The target is a DUF7718 domain-containing protein from unclassified Candidatus Micrarchaeota: MEKKKGKIVVSDGAIIHWEKEFAGRPPKMVGFSVSLVASGLKGGPCVWRADTSHGFAHEHQEWNGLRIPLRGKDYNKLYENCLEKISENHRRYMELFKEKRQEK

The starting binder is an antibody Fv: VH: QVQLVQSGAEVKKPGASVKVSCKAFGYTGPLDLIHWVRQAPGQGLEWVGWIHINLGVTRYAQKFQGRVTMTRDTSISTAYMELSRLRSDDTAVYYCARGQNEENPEILDYWGQGTMVTVSS VL: DIQMTQSPSSVSASVGDRVTIACQASQSEIDILNWYQQRPGKAPQLLIYKASSLASGVPSRFSGSGSGTDFTLTINSLQPEDFATYYCQQSYKNLLTFGGGTKLEIK

Backbone model:
Amino acid sequence: MEKKKGKIVVSDGAIIHWEKEFAGRPPKMVGFSVSLVASGLKGGPCVWRADTSHGFAHEHQEWNGLRIPLRGKDYNKLYENCLEKISENHRRYMELFKEKRQEK
Amino acid sequence: QVQLVQSGAEVKKPGASVKVSCKAFGYTGPLDLIHWVRQAPGQGLEWVGWIHINLGVTRYAQKFQGRVTMTRDTSISTAYMELSRLRSDDTAVYYCARGQNEENPEILDYWGQGTMVTVSS
Amino acid sequence: DIQMTQSPSSVSASVGDRVTIACQASQSEIDILNWYQQRPGKAPQLLIYKASSLASGVPSRFSGSGSGTDFTLTINSLQPEDFATYYCQQSYKNLLTFGGGTKLEIK
Repeated sequence: MEKKKGKIVVSDGAIIHWEKEFAGRPPKMVGFSVSLVASGLKGGPCVWRADTSHGFAHEHQEWNGLRIPLRGKDYNKLYENCLEKISENHRRYMELFKEKRQEK
Repeated sequence: QVQLVQSGAEVKKPGASVKVSCKAFGYTGPLDLIHWVRQAPGQGLEWVGWIHINLGVTRYAQKFQGRVTMTRDTSISTAYMELSRLRSDDTAVYYCARGQNEENPEILDYWGQGTMVTVSS
Repeated sequence: DIQMTQSPSSVSASVGDRVTIACQASQSEIDILNWYQQRPGKAPQLLIYKASSLASGVPSRFSGSGSGTDFTLTINSLQPEDFATYYCQQSYKNLLTFGGGTKLEIK
């Protein structure tokens, strides 16, 4: 079992944290997590994430609390799709999170 | 083996823009980050910024914010750096360099040959 | 902004000498420290990464050490091909800064 992790600071107030797990020979991805963190907001909250922590891939939208299964068995492709989703949507996700927290 | 090949030398007047290209050869997987680093004649290395080839996300050194734009074309494994409103002190060799891998994107293990940009009236 | 100060700015030494180059960060919170060698007229090449790990193909006479704000590059038994300029580079939150460089001249 091999774990790899890292982060990418996508703006002064937004960081992507990622983690991958590999097993077998040749190595096969058996788990991942990807989190969008609002480092510019108080507390550094996670505003969106995707992970395989319950044995299948799923997305968490922290602005509305929804947990959405992600279809597919190829974790490499699912991981890449999650990164693409963040790259296209991170500003919108950040704004949705801010609006929901302020409405309270 | 990995090779980064840059576009040819450019001569520009103050106020113009320049766009330098960096094409990757010999890769079997996706590029994570391409960095741009410049070196004025007789001077040291100065980091300009990076682009994540697959994501299109960019980070720029504060000095260049507002004047630099980094883009990419993933279909031909090419990164671009455009610097606008050129001044004479932008005269330098501009290098592209790749991040080693996804875990260590800030370790610059392969460098292009450099592109001389000369800004003169 | 994190500043990297290299010293000395230049050094002249003989083949076989031991040379030490210093690099100091303006703060101790940095993610990584790397060293590069640049021969005249050539692009830089990675020499040492993560303060002390040798890049592929780098001779064992090169070594790096340090932590916090203070880092050193050491060349044991200097060779003629070591004539070059050496740069340190830090990264913090994916933003990079290079030191000013140290020019090594071989007598």

The site on the target combines strand residues (Lys4, Lys5, Lys7 through Ser11, Ile16, Trp18 and Lys20), the loop residue Asp12, and helical residues (Tyr79, Leu83, Glu84, Ser87 and His90).

Binder residues are marked HC for heavy chain or LC for light chain, and unmarked residues belong to the target. Numbering is sequential along each chain. All structures and outcomes here come from prediction, and no affinity has been measured. Each variant is made from, and compared with, the parent sequence, meaning the best design so far.

## Variant 1

Problem: What does HC Glu103Ala, in CDR-H3, do to the starting design?

Solution: The modelled interface deteriorates sharply. The glutamate lies against target Lys4 and Trp18, whereas the alanine variant cannot be placed reliably. Alanine may be too short to cover that surface, and it offers no negative charge near the lysine.

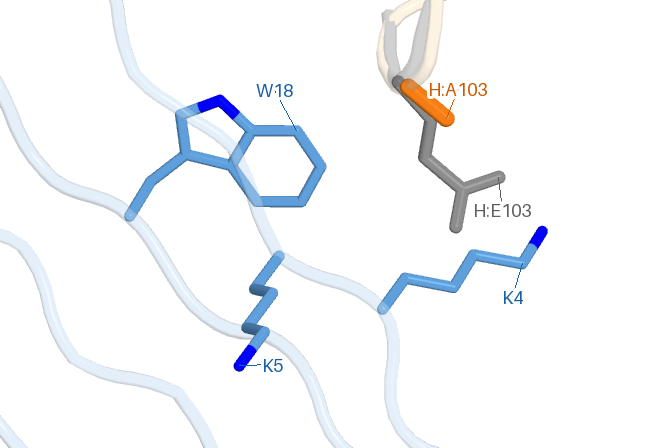
HC Glu103Ala is overlaid on the parent's pose, with the old side chain gray, the new one orange, and target Lys4, Lys5 and Trp18 blue. Only one of the repeated predictions is pictured each time, with dashes for its possible hydrogen bonds; only those that persist from model to model count as bonds in the text.

## Variant 2

Problem: How does HC Arg59Phe, in CDR-H2, fare together with HC Glu103Arg?

Solution: The pair comes out far behind in the prediction. In the parent, HC Arg59 hydrogen-bonds to the Val9 backbone, rests against Val9 and Ser11, and forms a salt bridge with Asp12. Phenylalanine cannot supply those polar bonds, and HC Arg103 would bring positive charge near Lys4. Either could hurt, but the variant has no dependable pose to inspect.

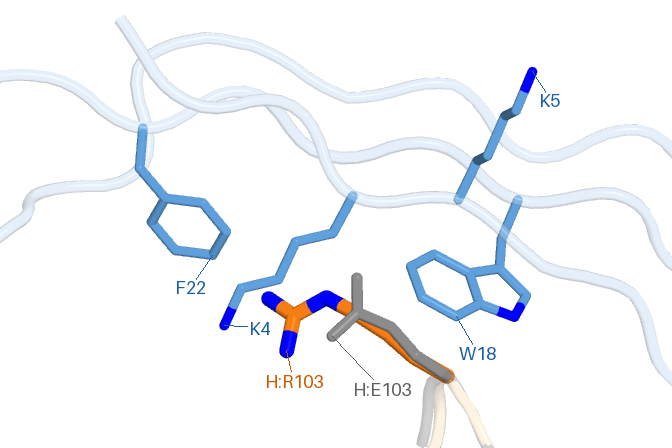
HC Glu103Arg is overlaid on the parent's pose beside target Lys4, Lys5, Trp18 and Phe22.

## Variant 3

Problem: What follows from HC Leu33Tyr, in CDR-H1?

Solution: Predicted affinity is much higher, and this variant becomes the parent sequence. Leucine makes no consistent contact with the target, while tyrosine just grazes Lys7 and Ile8. So light a touch does not explain so large a gain. The ring might help support the neighbouring binding loops, though that is conjecture.

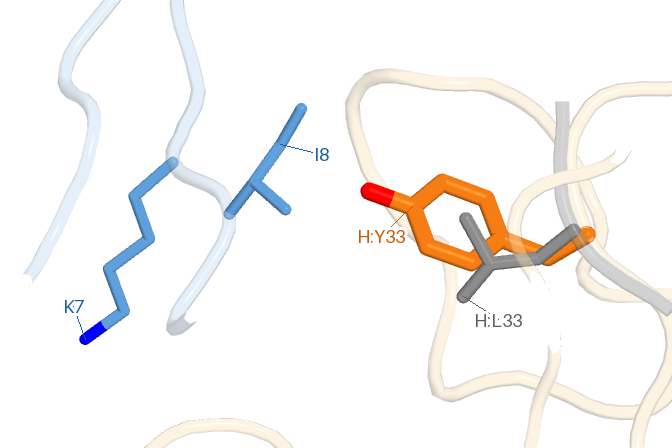
HC Leu33Tyr is shown with target Lys7 and Ile8.

## Variant 4

Problem: CDR-H2 takes both HC Leu55Trp and HC Val57Trp. What is the result?

Solution: Predicted affinity is much lower. HC 55 shifts from Leu83, Glu84 and Ser87 to Glu80, Leu83 and Glu84. HC 57, previously against Val10 alone, adds Ile8, Ile16 and Ser87, with a hydrogen bond to the serine. However, HC Arg59 loses its bond to the Val9 backbone and its contact with Ser11. One or both bulky rings may displace the loop.

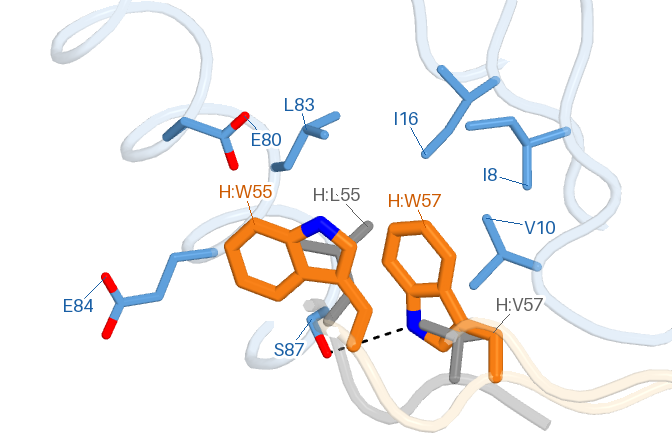
HC Leu55Trp and HC Val57Trp appear among target Ile8, Val10, Ile16, Glu80, Leu83, Glu84 and Ser87.

## Variant 5

Problem: How does HC Arg59Gln compare with the parent sequence?

Solution: It falls far behind in the prediction. Arginine spans Val9, Val10 and Ser11 while bonding to the Val9 backbone and Asp12. With glutamine, the binding geometry is uncertain. Glutamine can donate hydrogen bonds, but it is shorter and neutral, which suggests that reach and charge matter here.

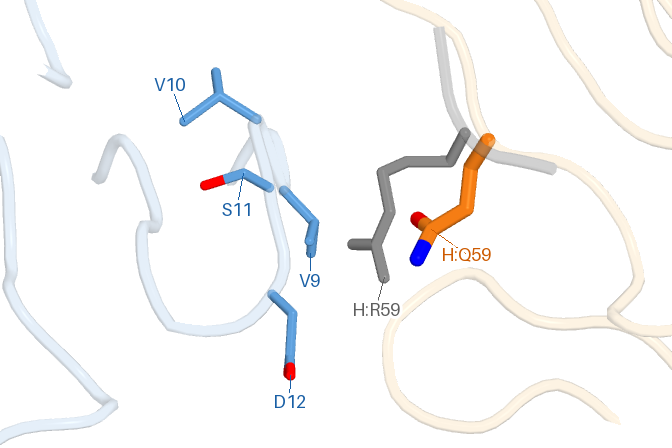
HC Arg59Gln is drawn beside target Val9, Val10, Ser11 and Asp12.

## Variant 6

Problem: What is the effect of HC Val57Leu?

Solution: The modelled interface improves, and the substitution joins HC Tyr33 in the parent sequence. Valine meets only Val10, whereas leucine also reaches Ile8 and Ser87. One extra carbon appears to let this nonpolar side chain fill the space between strand and helix without disturbing its neighbours.

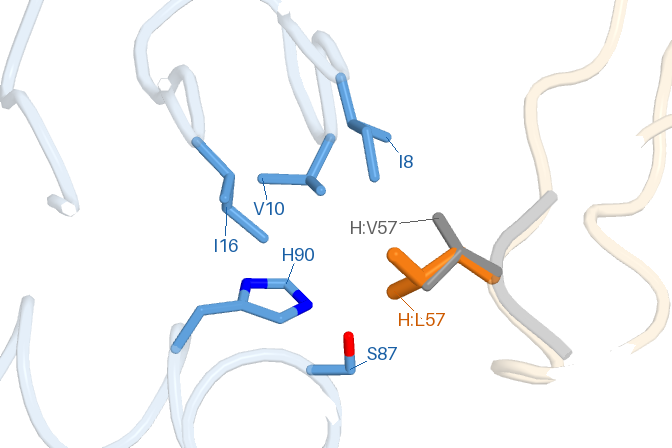
HC Val57Leu is shown among target Ile8, Val10, Ile16, Ser87 and His90.

## Variant 7

Problem: Where does HC Leu57Tyr rank?

Solution: Predicted affinity is far lower. Tyrosine keeps leucine's contacts with Val10 and Ser87, gives up Ile8, and reaches Ile16 and His90, hydrogen-bonding to the histidine. The added contacts do not account for the drop. A flat, rigid ring may fit this space less well than a branched aliphatic chain.

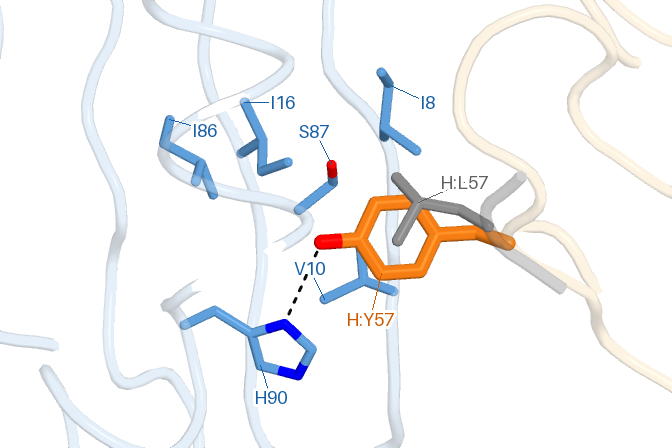
HC Leu57Tyr appears with target Ile8, Val10, Ile16, Ile86, Ser87 and His90.

## Variant 8

Problem: What happens when HC Leu57Trp is combined with LC Lys93Met, in CDR-L3?

Solution: The modelled interface deteriorates greatly. Tryptophan retains leucine's partners and adds Ile16, Ile86 and a hydrogen bond to Ser87. Methionine keeps the lysine's Val9 contact and adds Ile15. Meanwhile, HC Leu55 leaves Ser87, and HC Arg59 loses Val10 and its bond to the Val9 backbone. That bond disappears in both variants with HC Trp57, suggesting crowding, although neither tests the tryptophan alone.

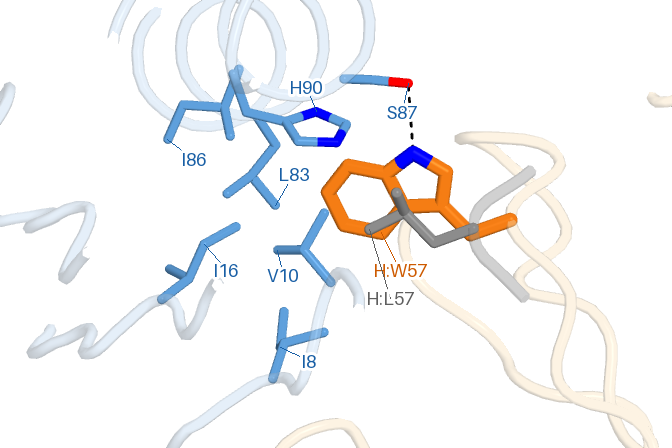
HC Leu57Trp is drawn among target Ile8, Val10, Ile16, Leu83, Ile86, Ser87 and His90.

## Variant 9

Problem: How does the design respond to HC Glu102Arg, in CDR-H3?

Solution: The prediction puts it far behind the parent sequence. Glutamate sits against Trp18 and forms a salt bridge with Lys20, while the arginine variant yields no trustworthy pose. Reversing the charge probably turns attraction to the lysine into repulsion.

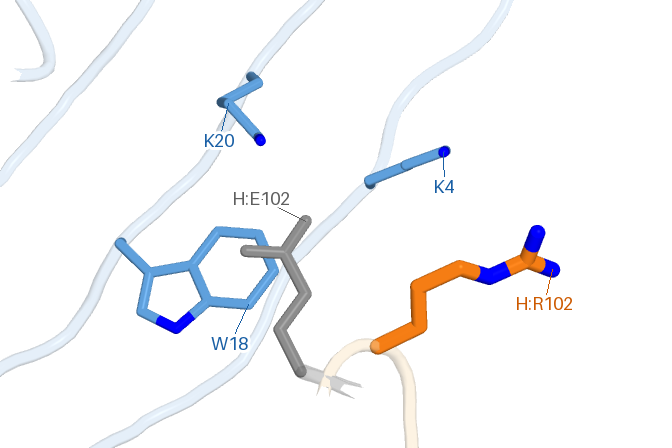
HC Glu102Arg is overlaid on the parent's pose near target Lys4, Trp18 and Lys20.

## Variant 10

Problem: What do HC Leu57Asn and HC Glu103Asp do together?

Solution: Predicted affinity drops steeply. The complex is too uncertain for new contacts to be assigned. Asparagine would put a polar amide where leucine meets Ile8 and Val10. Aspartate keeps the negative charge but has less reach toward Lys4 and Trp18. The two effects cannot be separated.

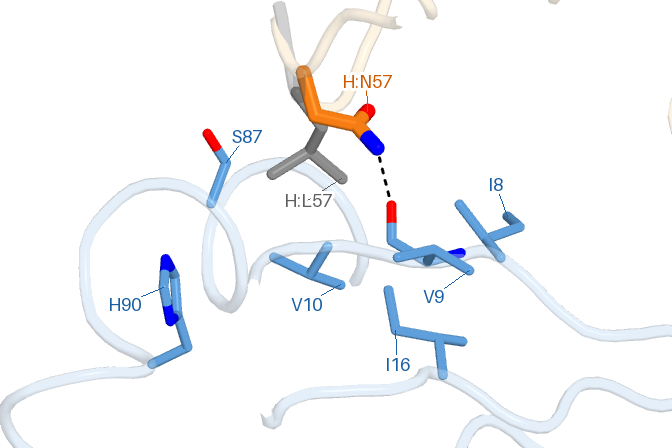
HC Leu57Asn is shown with target Ile8, Val9, Val10, Ile16, Ser87 and His90.

## Variant 11

Problem: This variant carries HC Arg59Gly and LC Lys93Ile. How does it fare?

Solution: It comes out far behind in the prediction. Isoleucine touches Val9 as the lysine does, but glycine keeps none of arginine's contacts from Val9 to Asp12. HC Leu57 also slips off Ile8. The missing arginine is a plausible cause, though the light-chain substitution may contribute.

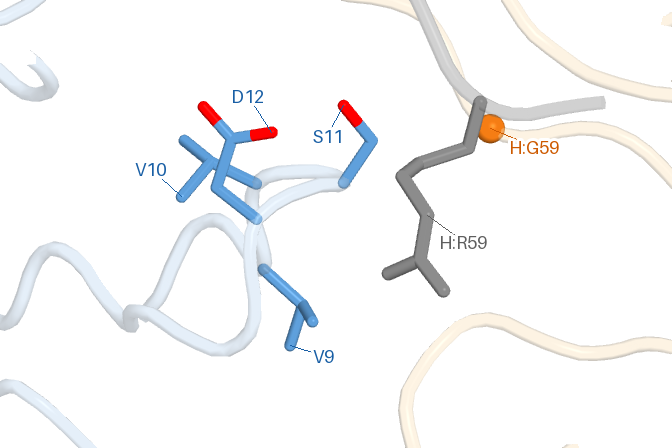
HC Arg59Gly appears beside target Val9, Val10, Ser11 and Asp12.

## Variant 12

Problem: What comes of pairing HC Tyr33Leu with HC Arg59Ser?

Solution: There is a large deterioration in the modelled interface. Neither new residue holds a lasting contact, so tyrosine's brush with Lys7 and Ile8 goes, along with arginine's hold on Val9 through Asp12. HC Leu57 again loses Ile8. Given variants 3 and 5, both substitutions probably carry a cost.

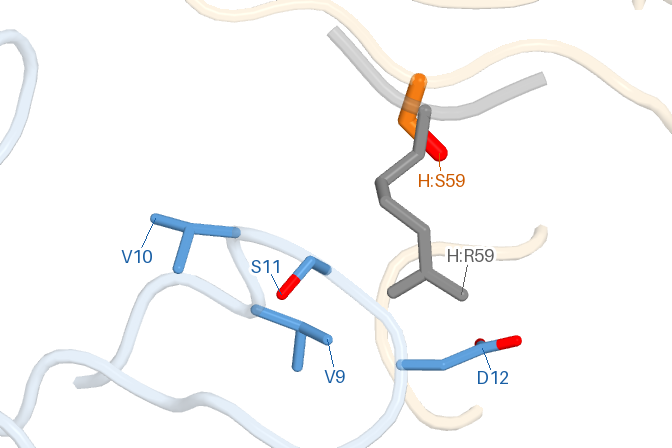
HC Arg59Ser is drawn with target Val9, Val10, Ser11 and Asp12.

## Variant 13

Problem: How does HC Trp50Leu, in CDR-H2, perform alongside HC Glu103Ile?

Solution: Predicted affinity is lower. Tryptophan skims Ile8 and Val9, and leucine makes no regular contact. Isoleucine preserves glutamate's packing against Lys4 and Trp18, so that packing does not require a charge. Ile8 now meets HC His52 and HC Leu55 instead of HC Leu57, and HC Arg59 loses Val10 and its bond to the Val9 backbone. CDR-H2 seems to settle differently, but neither substitution can be singled out.

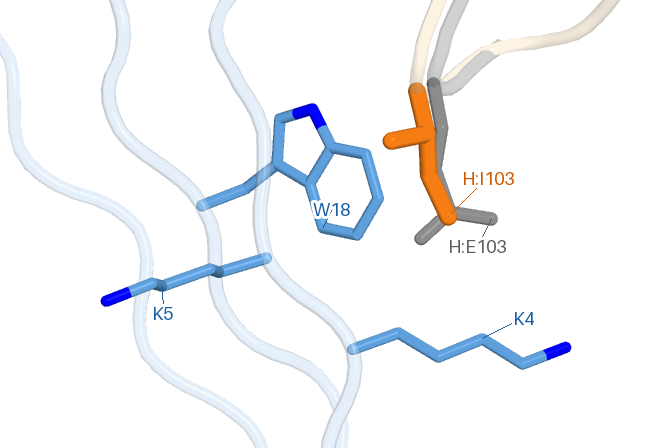
HC Glu103Ile is shown near target Lys4, Lys5 and Trp18.

## Variant 14

Problem: What does HC Arg59Tyr do on its own?

Solution: The modelled interface deteriorates. Tyrosine still lies along Val9, Val10 and Ser11, but the backbone bond is gone and a hydrogen bond replaces the salt bridge to Asp12. HC Leu57 loses Ile8, and LC Lys93 loses Val9. The retained packing may explain why the penalty is milder than with glutamine.

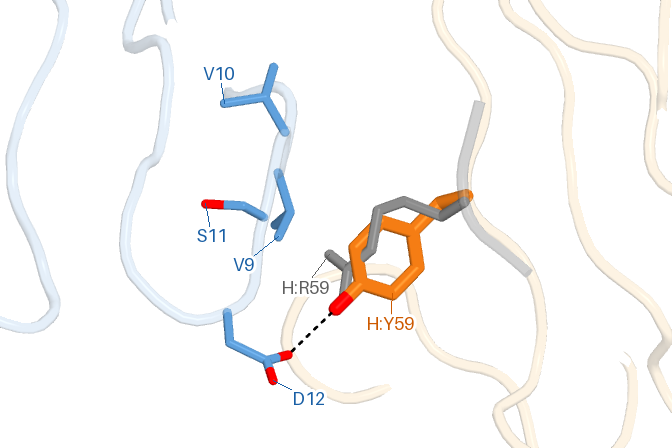
HC Arg59Tyr appears with target Val9, Val10, Ser11 and Asp12.

## Variant 15

Problem: Where does the combination of HC Leu57Asn and HC Glu103Ala land?

Solution: Far behind the parent sequence in the prediction. No reliable pose emerges to compare with leucine's contacts at Ile8, Val10 and Ser87, or glutamate's at Lys4 and Trp18. The alanine alone is very costly in variant 1, so this result says little about asparagine itself.

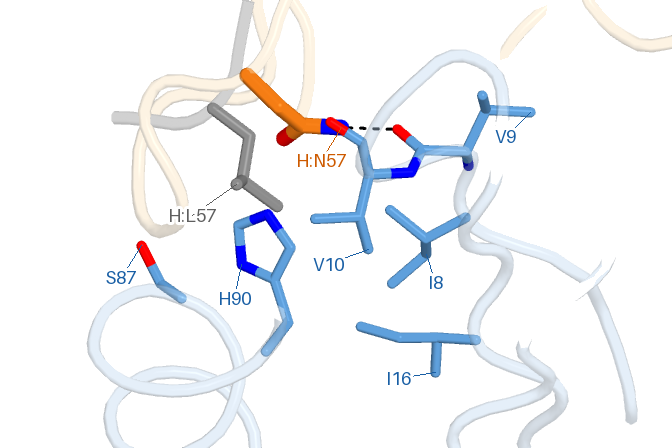
HC Leu57Asn is drawn among target Ile8, Val9, Val10, Ile16, Ser87 and His90.

## Variant 16

Problem: What is the effect of LC Asp31Glu, in CDR-L1, with LC Asn94Gln, in CDR-L3?

Solution: The pair comes out ahead in the prediction, and both substitutions are kept. Aspartate has no stable target partner, whereas glutamate forms a salt bridge with Lys7. Glutamine preserves asparagine's packing and backbone hydrogen bond at Val9, and adds contact with Ile8 and a bond to the Lys7 backbone. LC Lys93 loses Val9. Each substitution adds one methylene, apparently bringing the same polar group within better reach of the strand, but their separate contributions are unknown.

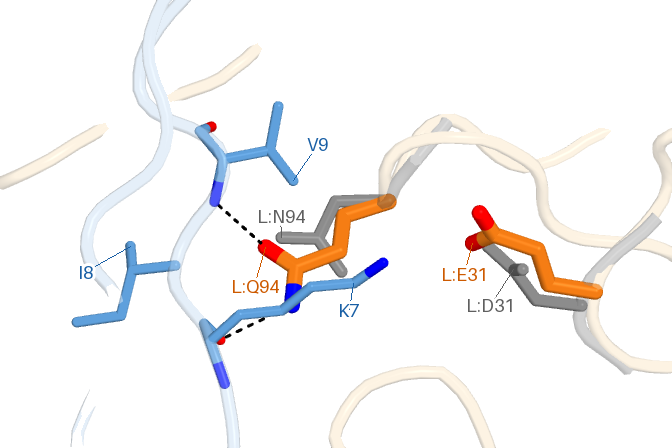
LC Asp31Glu and LC Asn94Gln are shown with target Lys7, Ile8 and Val9.

## The resulting design

Variant 16 is the best overall and is far ahead of the start in the prediction. It carries HC Leu33Tyr, HC Val57Leu, LC Asp31Glu and LC Asn94Gln.

Its sequence is: VH: QVQLVQSGAEVKKPGASVKVSCKAFGYTGPLDYIHWVRQAPGQGLEWVGWIHINLGLTRYAQKFQGRVTMTRDTSISTAYMELSRLRSDDTAVYYCARGQNEENPEILDYWGQGTMVTVSS VL: DIQMTQSPSSVSASVGDRVTIACQASQSEIEILNWYQQRPGKAPQLLIYKASSLASGVPSRFSGSGSGTDFTLTINSLQPEDFATYYCQQSYKQLLTFGGGTKLEIK

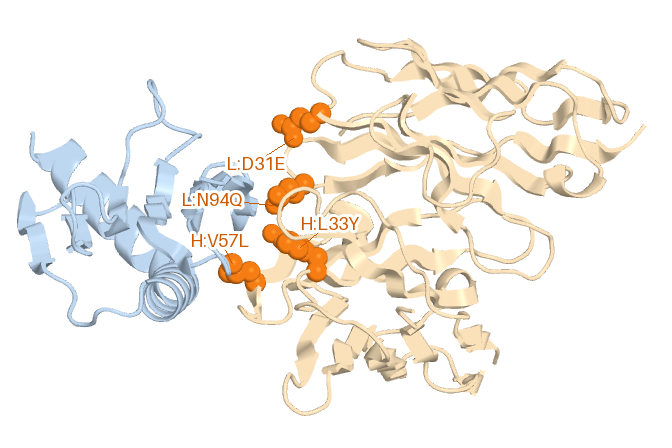
The whole final complex shows the target in pale blue and the binder in pale orange, with side chains that differ from the start as orange spheres.

## What this target wants from a binder

Along the stretch from Lys7 to Asp12, the predictions favor long polar side chains that reach the backbone or an opposite charge. HC Arg59 does both, and every variant replacing it falls behind. LC Glu31 and LC Gln94, favored as a pair, add bonds to the side chain and backbone of Lys7. Tyrosine is strongly preferred to leucine at HC 33, despite little direct contact.

Between strand and helix, the predictions favor medium-sized aliphatic residues. HC Leu57 links Ile8 and Val10 to Ser87, while HC Leu55, never varied alone, covers Leu83 and Ser87. Around Trp18 they favor glutamates, with HC Glu102 pairing with Lys20 and HC Glu103 lying against Lys4.

The substitutions to avoid, as modelled, are tyrosine at HC 57, loss of arginine at HC 59, charge reversal at HC 102 and truncation to alanine at HC 103. Tryptophan at HC 55 or HC 57 and loss of HC Trp50 are also suspect, though seen only in combinations. Extra contacts alone do not ensure higher predicted affinity, particularly when HC Arg59 gives up its backbone bond in the process.